Engineer: The target is a DUF3006 domain-containing protein from Eubacteriales: MTYIIDRFEGSFAVCEQENGSFITIPRFHLPKEAKEGDCIQYIDNTYTINEDETNARSIRIQEKLNSLWED

The starting antibody Fv is: VH: QVQLVQSGAEVKKPGASVKVSCKASGYIPSIQLTHWVRQAPGQGLEWMGRILFDEGKKKYAPRLQDRVTMTRDTSTSTVYMELSSLRSEDTAVYYCARVHRLDLTIAYWGQGTTVTVSS VL: DVVMTQSPLSLPVTLGQPASISCKSSQSLDDSNGFQPLNWFQQRPGQSPRRLIYEVSNRASGVPDRFSGSGSGTDFTLKISRVEAEDVGVYYCMQDGPRSDTFGQGTRLEIK

The predicted pose of the binder on its target:
Amino acid sequence: MTYIIDRFEGSFAVCEQENGSFITIPRFHLPKEAKEGDCIQYIDNTYTINEDETNARSIRIQEKLNSLWED
Amino acid sequence: QVQLVQSGAEVKKPGASVKVSCKASGYIPSIQLTHWVRQAPGQGLEWMGRILFDEGKKKYAPRLQDRVTMTRDTSTSTVYMELSSLRSEDTAVYYCARVHRLDLTIAYWGQGTTVTVSS
Amino acid sequence: DVVMTQSPLSLPVTLGQPASISCKSSQSLDDSNGFQPLNWFQQRPGQSPRRLIYEVSNRASGVPDRFSGSGSGTDFTLKISRVEAEDVGVYYCMQDGPRSDTFGQGTRLEIK
Repeated sequence: MTYIIDRFEGSFAVCEQENGSFITIPRFHLPKEAKEGDCIQYIDNTYTINEDETNARSIRIQEKLNSLWED
Repeated sequence: QVQLVQSGAEVKKPGASVKVSCKASGYIPSIQLTHWVRQAPGQGLEWMGRILFDEGKKKYAPRLQDRVTMTRDTSTSTVYMELSSLRSEDTAVYYCARVHRLDLTIAYWGQGTTVTVSS
Repeated sequence: DVVMTQSPLSLPVTLGQPASISCKSSQSLDDSNGFQPLNWFQQRPGQSPRRLIYEVSNRASGVPDRFSGSGSGTDFTLKISRVEAEDVGVYYCMQDGPRSDTFGQGTRLEIK
């Protein structure tokens, strides 16, 4: 299972799933260093940050978003 | 499950304007890129434009640019599409659609709003 | 604007047989940003459209693996390996490049 941390609200992370729906994950269950925009995966009952996917996705999404408004 | 809820059906006369609303239910994402797409009876999908909620940036389809206006209301987290100088050819179902944050492609659609333009 | 041309426009298929839908763009979709901006949507009778494939070949969540997308440049294909009754509907390709988005005309898939 892969999630993207959209933002934090109090003690919860609001995360987007692949189907476009949102869930909340208690911040206690996430790696301490987790930040907005991180791609997290749920494997063996543990949430971990996929840093390579996080970095690759961040670059790709930023470039695409910027391109949508060019003449 | 993300749901986009649109305003109800409208019947208009030629020359009038229509304004359709689209509101997301549940959690509101930090990136909200919304498209508007219409479909005339028995016809295909036609892209009308897109609006980025946070910054209010907009891009309209060239064929509709002089008649379409997209706006948002930050206090209600609602996006609007207004089409002016209506003609019978504007009779269609109007959809809002939102992208997925992961890929910025259209991922889910509102239920559609039927707009009928007749004299 | 980039014109998207689908073929066939009408596709009668026997249950369990494969189906293939072509989508051709008037300009190459290989863009300078490295994105492949070609997507496929399904619209079942009486319903809103649904995302099937994004960025040429990625299946959206919940889409059966009998659907696959391929292509590059100006030529793109959606394939259904074994058509089921629930696959009846209209299929649209769409390019979401930096200027304007455009849809193909649609391909109506029907069971014969």

Analyst: All structures and effects on binding here are computed predictions, not measurements.

Engineer: Numbering each chain sequentially, the first step is heavy S to Y at position 30, where serine hydrogen-bonds to target D6. Does that favour binding or disfavour it?

Analyst: Neither, the prediction suggests. The pose shifts, and tyrosine loses those bonds and only grazes target E36. Light F35 gains contact with target I61, perhaps compensating. The starting design remains our reference, the best so far.

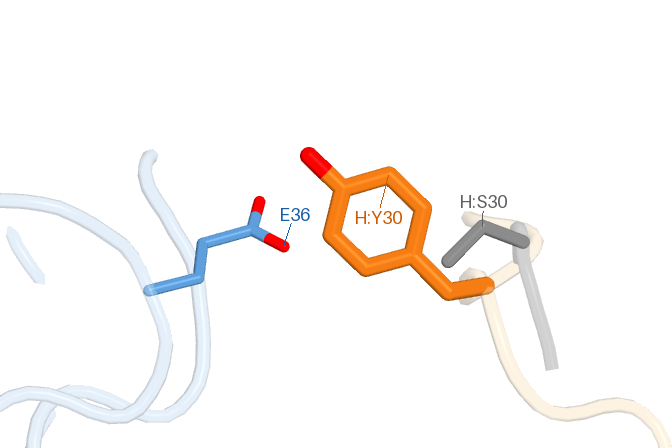
Heavy S to Y at position 30 near target E36, with the old binder overlaid on the new pose (old side chain gray, new orange, target blue). These views use one predicted model apiece and draw its polar contacts as dashes; some don't hold up in repeat predictions, and the text doesn't count them.

Engineer: Take heavy R to G at position 50, heavy L to I at 102 and light D to E at 96. The originals touch target L68 and W69, I4 and R57, and K64, respectively. Could this weaken the interaction?

Analyst: Yes, it is predicted to. Heavy I102 and light E96 keep their partners, but glycine loses arginine's packing and its hydrogen bond to the target L68 backbone. That is a plausible cause, though not isolated.

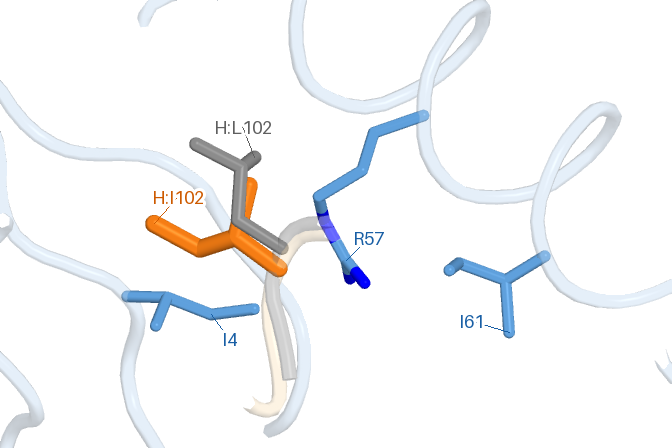
Heavy L to I at position 102, with target I4, R57 and I61.

Engineer: Heavy L33 rests on target W69, light G97 grazes target L68, and light R99 has no stable partner. With L to I at position 33, G to L at 97 and R to M at 99, is the binder less sticky?

Analyst: No, about equally sticky in the model, so the reference stays. Isoleucine preserves the hydrophobic contact, and neither new light residue settles against the target.

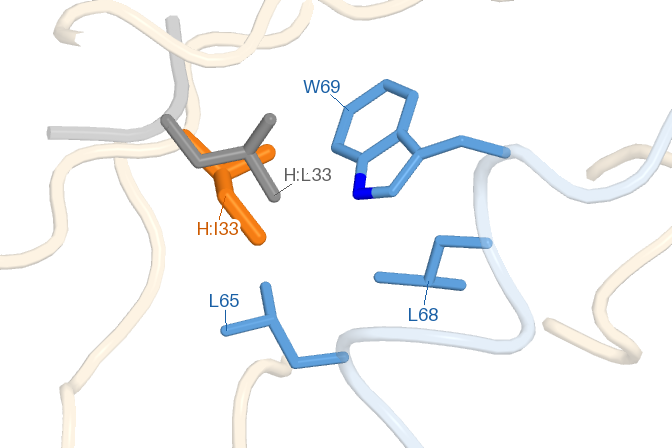
Heavy L to I at position 33, with target L65, L68 and W69.

Engineer: Heavy L52 touches target L65 and W69, and heavy Y108 touches target G20. Do L to F at position 52 and Y to R at 108 disrupt association?

Analyst: No, predicted association is much the same, and neither is kept. Phenylalanine retains only target L65, while arginine hydrogen-bonds to the target N19 backbone. Gains and losses may cancel.

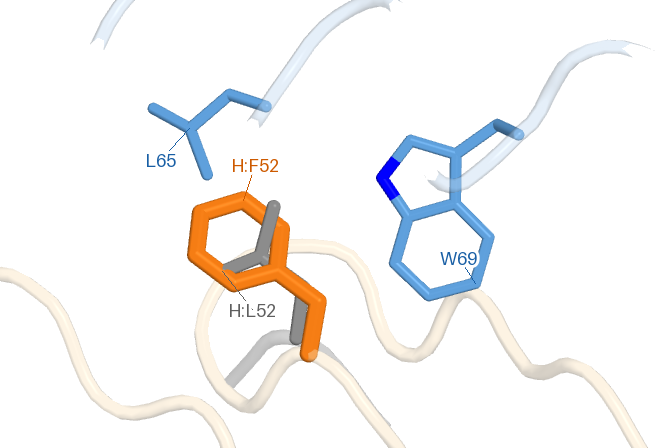
Heavy L to F at position 52, with target L65 and W69.

Engineer: Heavy R101 makes a salt bridge to target D6 and a backbone hydrogen bond to E16. Does R to W at position 101 favour binding or disfavour it?

Analyst: It favours predicted binding and gives us a new reference. Tryptophan hydrogen-bonds to target D6, including its backbone, and lies against D6, E36 and G37. Heavy H100 also bonds to target D6. Ring packing with hydrogen bonding seems to outweigh the lost charge pair.

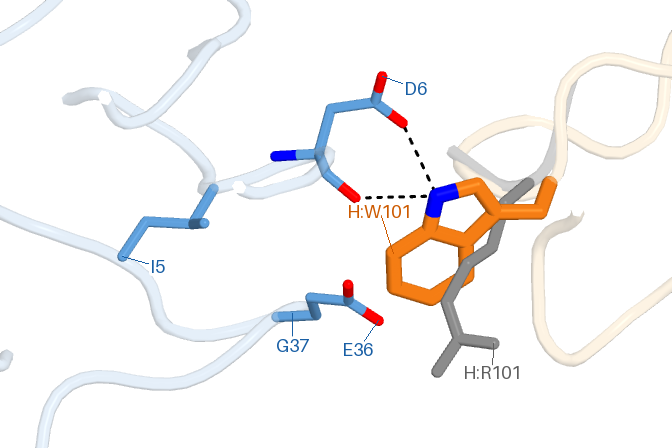
Heavy R to W at position 101 near target D6, E36 and G37, with the old binder overlaid on the new pose.

Engineer: Now heavy K to M at position 58, heavy W to H at 101 and light Y to K at 54. Tryptophan has those contacts, lysine skims target W69, and tyrosine hydrogen-bonds to target E16. Could these mutations weaken the interaction?

Analyst: Unlikely; they are expected to strengthen it, and all enter the reference. Histidine keeps the bond to the target D6 backbone, methionine stays peripheral, and light K54 forms a salt bridge with target E16. Heavy S30 gains hydrogen bonds to target E36. Better pairing with these acidic residues may explain it, but no single mutation can be credited.

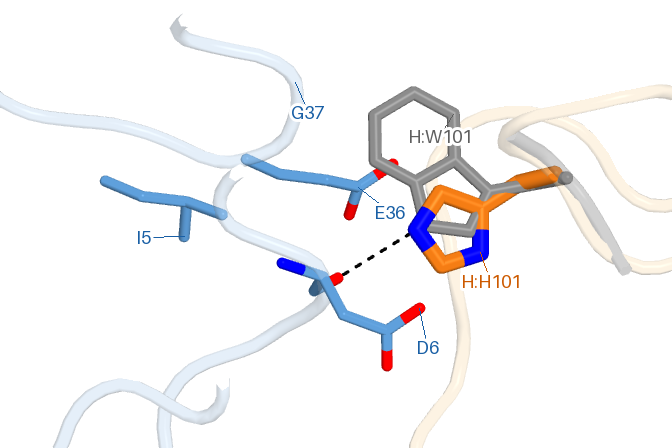
Heavy W to H at position 101, with target D6, E36 and G37.

Engineer: With heavy L to P at position 33, replacing the leucine against target W69, does the binder become less sticky?

Analyst: Yes, less sticky by prediction. Proline touches target L65 and W69, but heavy Y27 loses target R7 and heavy S30 loses target E36. Proline's constrained backbone may reshape CDR-H1, so leucine stays.

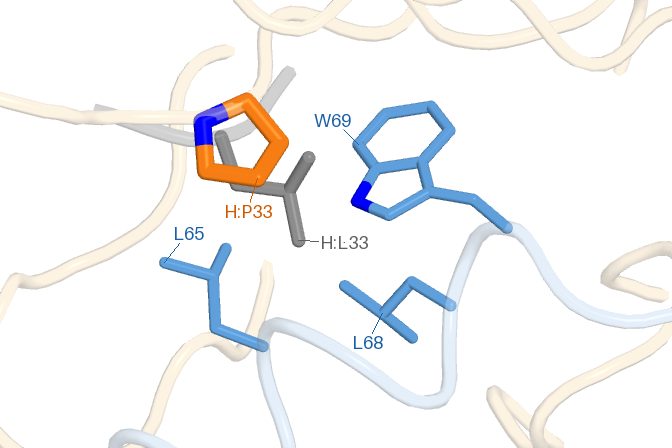
Heavy L to P at position 33, with target L65, L68 and W69.

Engineer: Heavy K57 also lies against target W69. Does K to Y at position 57 disrupt association?

Analyst: Yes, modelled association suffers. Tyrosine keeps that contact, yet heavy Y27 and S30 lose some of their hold on target E36. The local contacts don't explain why.

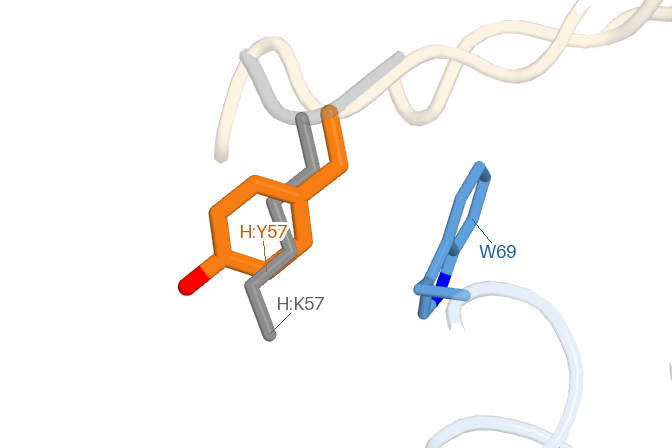
Heavy K to Y at position 57, with target W69.

Engineer: Light F35 sits against target R60, I61 and K64. Does F to Q at position 35 favour binding or disfavour it?

Analyst: Neither, it seems from the model. Glutamine makes no lasting contact, suggesting that the ring contributes little on this stretch of helix. The reference keeps phenylalanine.

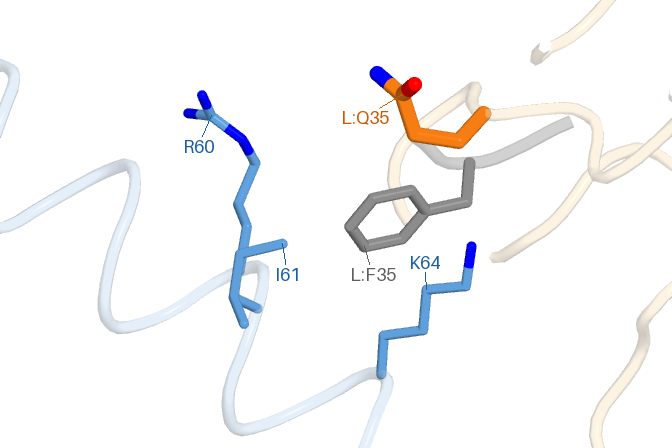
Light F to Q at position 35, with target R60, I61 and K64.

Engineer: Heavy L102 touches target I4 and D6, with a backbone hydrogen bond to R57. Could L to A at position 102 weaken the interaction?

Analyst: Yes, weaker binding is predicted. The backbone bond survives but the packing disappears, probably because alanine is too short to reach the target's strand.

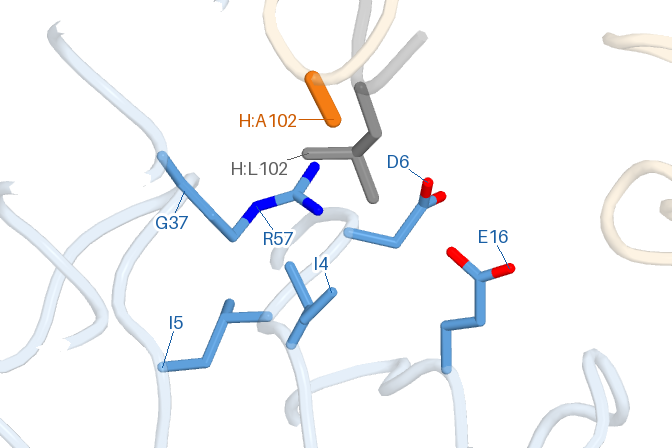
Heavy L to A at position 102, with target I4, D6 and R57.

Engineer: Heavy D103 has a backbone hydrogen bond to target K64, and light K54 pairs with target E16. With D to K at position 103 and K to Y at 54, is the binder less sticky?

Analyst: No, it is predicted to be stickier and becomes the reference. Heavy K103 takes over the salt bridge to target E16, which the restored tyrosine only brushes. Heavy L102 moves onto target G37 and I61. Replacing a negative charge with a positive one near that glutamate plausibly helps, though the mutations aren't separated.

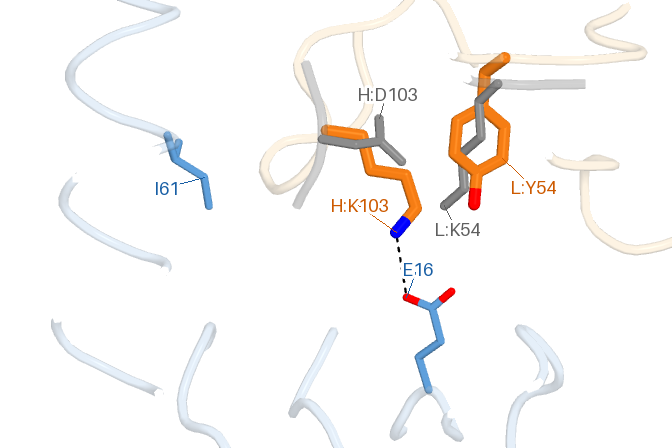
Heavy D to K at position 103 and light K to Y at 54, with target E16 and I61.

Engineer: Consider heavy Y to W at position 27, heavy S to R at 30 and light D to G at 96. Tyrosine and serine hydrogen-bond to target E36, tyrosine also touches R7, and aspartate grazes target K64 and L68. Is association disrupted?

Analyst: No, computed association hardly changes, and the reference stands. Tryptophan still covers target R7 and E36, but the hydrogen bonds go, and arginine and glycine make little or no contact. New light-chain packing against target E63 and E70 may compensate.

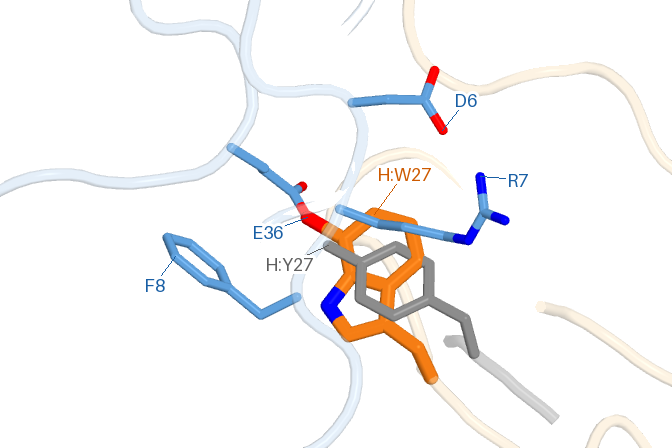
Heavy Y to W at position 27, with target D6, R7, F8 and E36.

Engineer: Heavy P29 just reaches target E36, as light G97 does target L68. Do P to H at position 29 and G to V at 97 favour binding or disfavour it?

Analyst: They disfavour it in the prediction. Histidine hydrogen-bonds to target E36 while heavy S30 lets go, and valine finds no stable partner. Replacing either proline or glycine could alter a loop's shape.

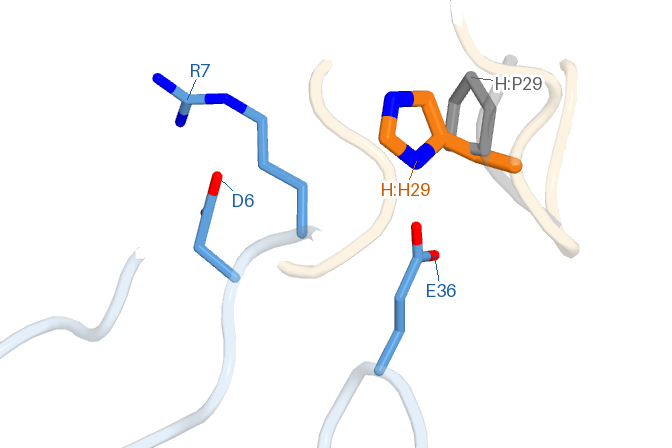
Heavy P to H at position 29, with target D6, R7 and E36.

Engineer: Heavy S30 bonds to target E36, and heavy I31 leans on target L65. Could S to K at position 30 with I to W at 31 weaken the interaction?

Analyst: Yes, the predicted weakening is large. The pose shifts, neither new residue holds the target, and heavy Y27 and L52 lose contacts too. Since heavy position 30 tolerates large residues in other steps, tryptophan's bulk is a suspect, though unproven.

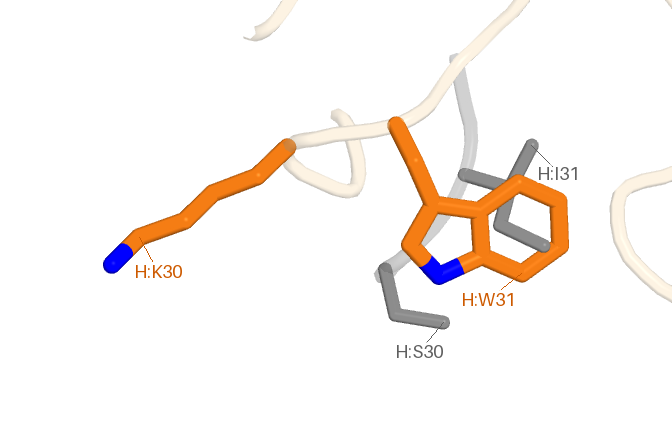
Heavy S to K at position 30 and I to W at 31, with the old binder overlaid on the new pose.

Engineer: Heavy L102 meets target G37 and I61, while light Y54 brushes target E16. With L to V at position 102 and Y to A at 54, is the binder less sticky?

Analyst: Yes, far less sticky in the model. Valine only skims its target neighbours, and alanine has no steady partner. Shorter reach may be responsible, but losing tyrosine could also remove support for the loops.

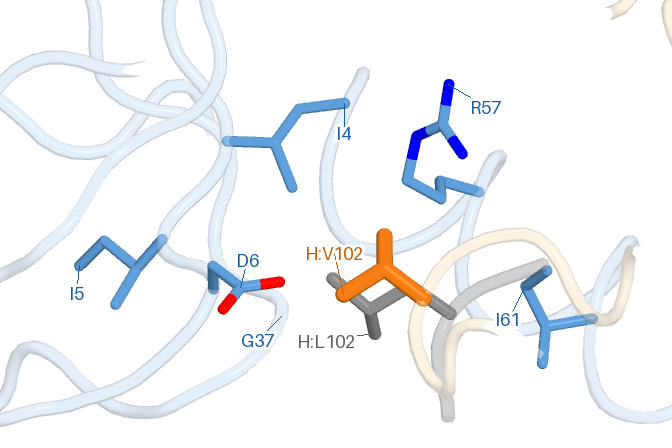
Heavy L to V at position 102, with target I4, G37, R57 and I61.

Engineer: Heavy L33 touches target W69, and heavy L104 nestles among target I61, K64 and L65. Do L to I at position 33 and L to S at 104 disrupt association?

Analyst: Yes, severe disruption is predicted. Isoleucine keeps its contact, but serine loses target I61, and heavy K103 comes near the similarly charged target R57. Isoleucine is tolerated in an earlier combination, so suspicion falls on small, polar serine facing a hydrophobic helix surface.

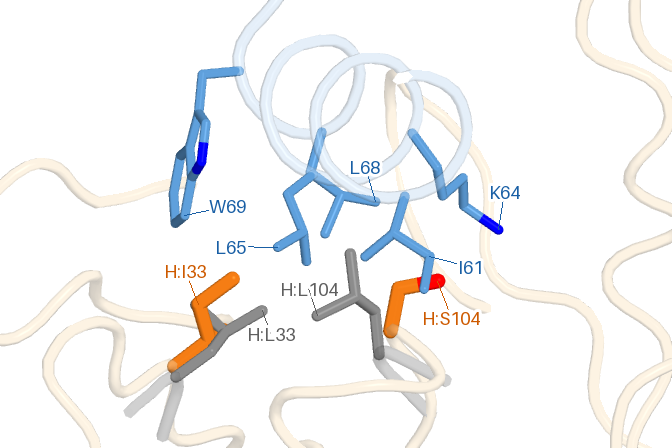
Heavy L to S at position 104 and L to I at 33, with target I61, K64, L65 and W69.

Engineer: Does heavy S to T at position 30, replacing the serine bonded to target E36, favour binding or disfavour it?

Analyst: Neither, by prediction. Threonine makes the same hydrogen bonds, presumably because it also offers a hydroxyl on a short side chain. Serine stays.

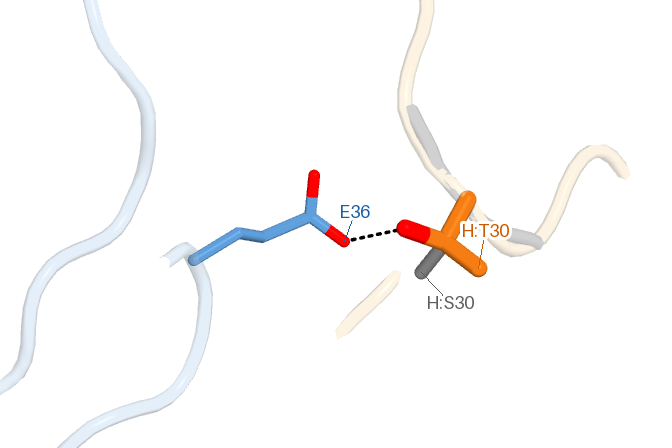
Heavy S to T at position 30, with target E36.

Engineer: Which design ranks best overall?

Analyst: The one with heavy K to M at position 58, R to H at 101 and D to K at 103, predicted to bind far better than the start, with a confidently modelled interface: VH: QVQLVQSGAEVKKPGASVKVSCKASGYIPSIQLTHWVRQAPGQGLEWMGRILFDEGKMKYAPRLQDRVTMTRDTSTSTVYMELSSLRSEDTAVYYCARVHHLKLTIAYWGQGTTVTVSS VL: DVVMTQSPLSLPVTLGQPASISCKSSQSLDDSNGFQPLNWFQQRPGQSPRRLIYEVSNRASGVPDRFSGSGSGTDFTLKISRVEAEDVGVYYCMQDGPRSDTFGQGTRLEIK

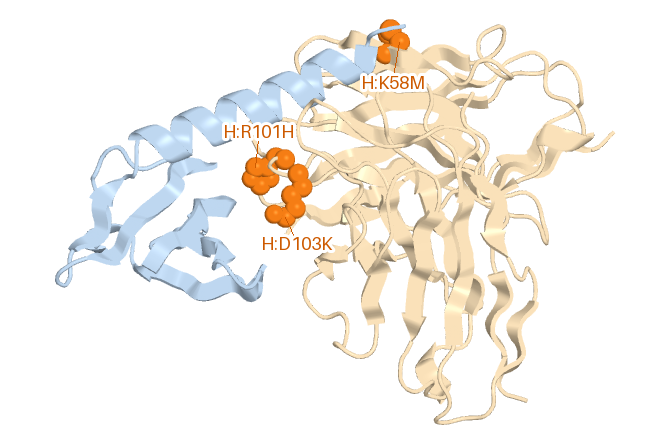
The final complex, with the target pale blue, the binder pale orange and side chains differing from the start as orange spheres.

Engineer: What does this target want from a binder?

Analyst: The predictions favour a CDR-H3 matched to both acidic and hydrophobic surfaces. That means a hydrogen-bonding ring at heavy 101 for target D6, and a positive charge near target E16, supplied here by heavy K103. Leucines at heavy 102 and 104 cover target G37 and the helix face around I61 and L65. Heavy L33, R50, L52 and K57 gather around target W69, while heavy I31 adds contact with target L65.

Heavy 30 and light 35 appear more forgiving, although a small hydroxyl residue at heavy 30 preserves the bonds to target E36. In the heavy chain, avoid proline at 33, tyrosine at 57 and alanine at 102. Combined mutations also argue, less directly, against bulk at heavy 31, glycine at 50, valine at 102 and a small polar residue at 104.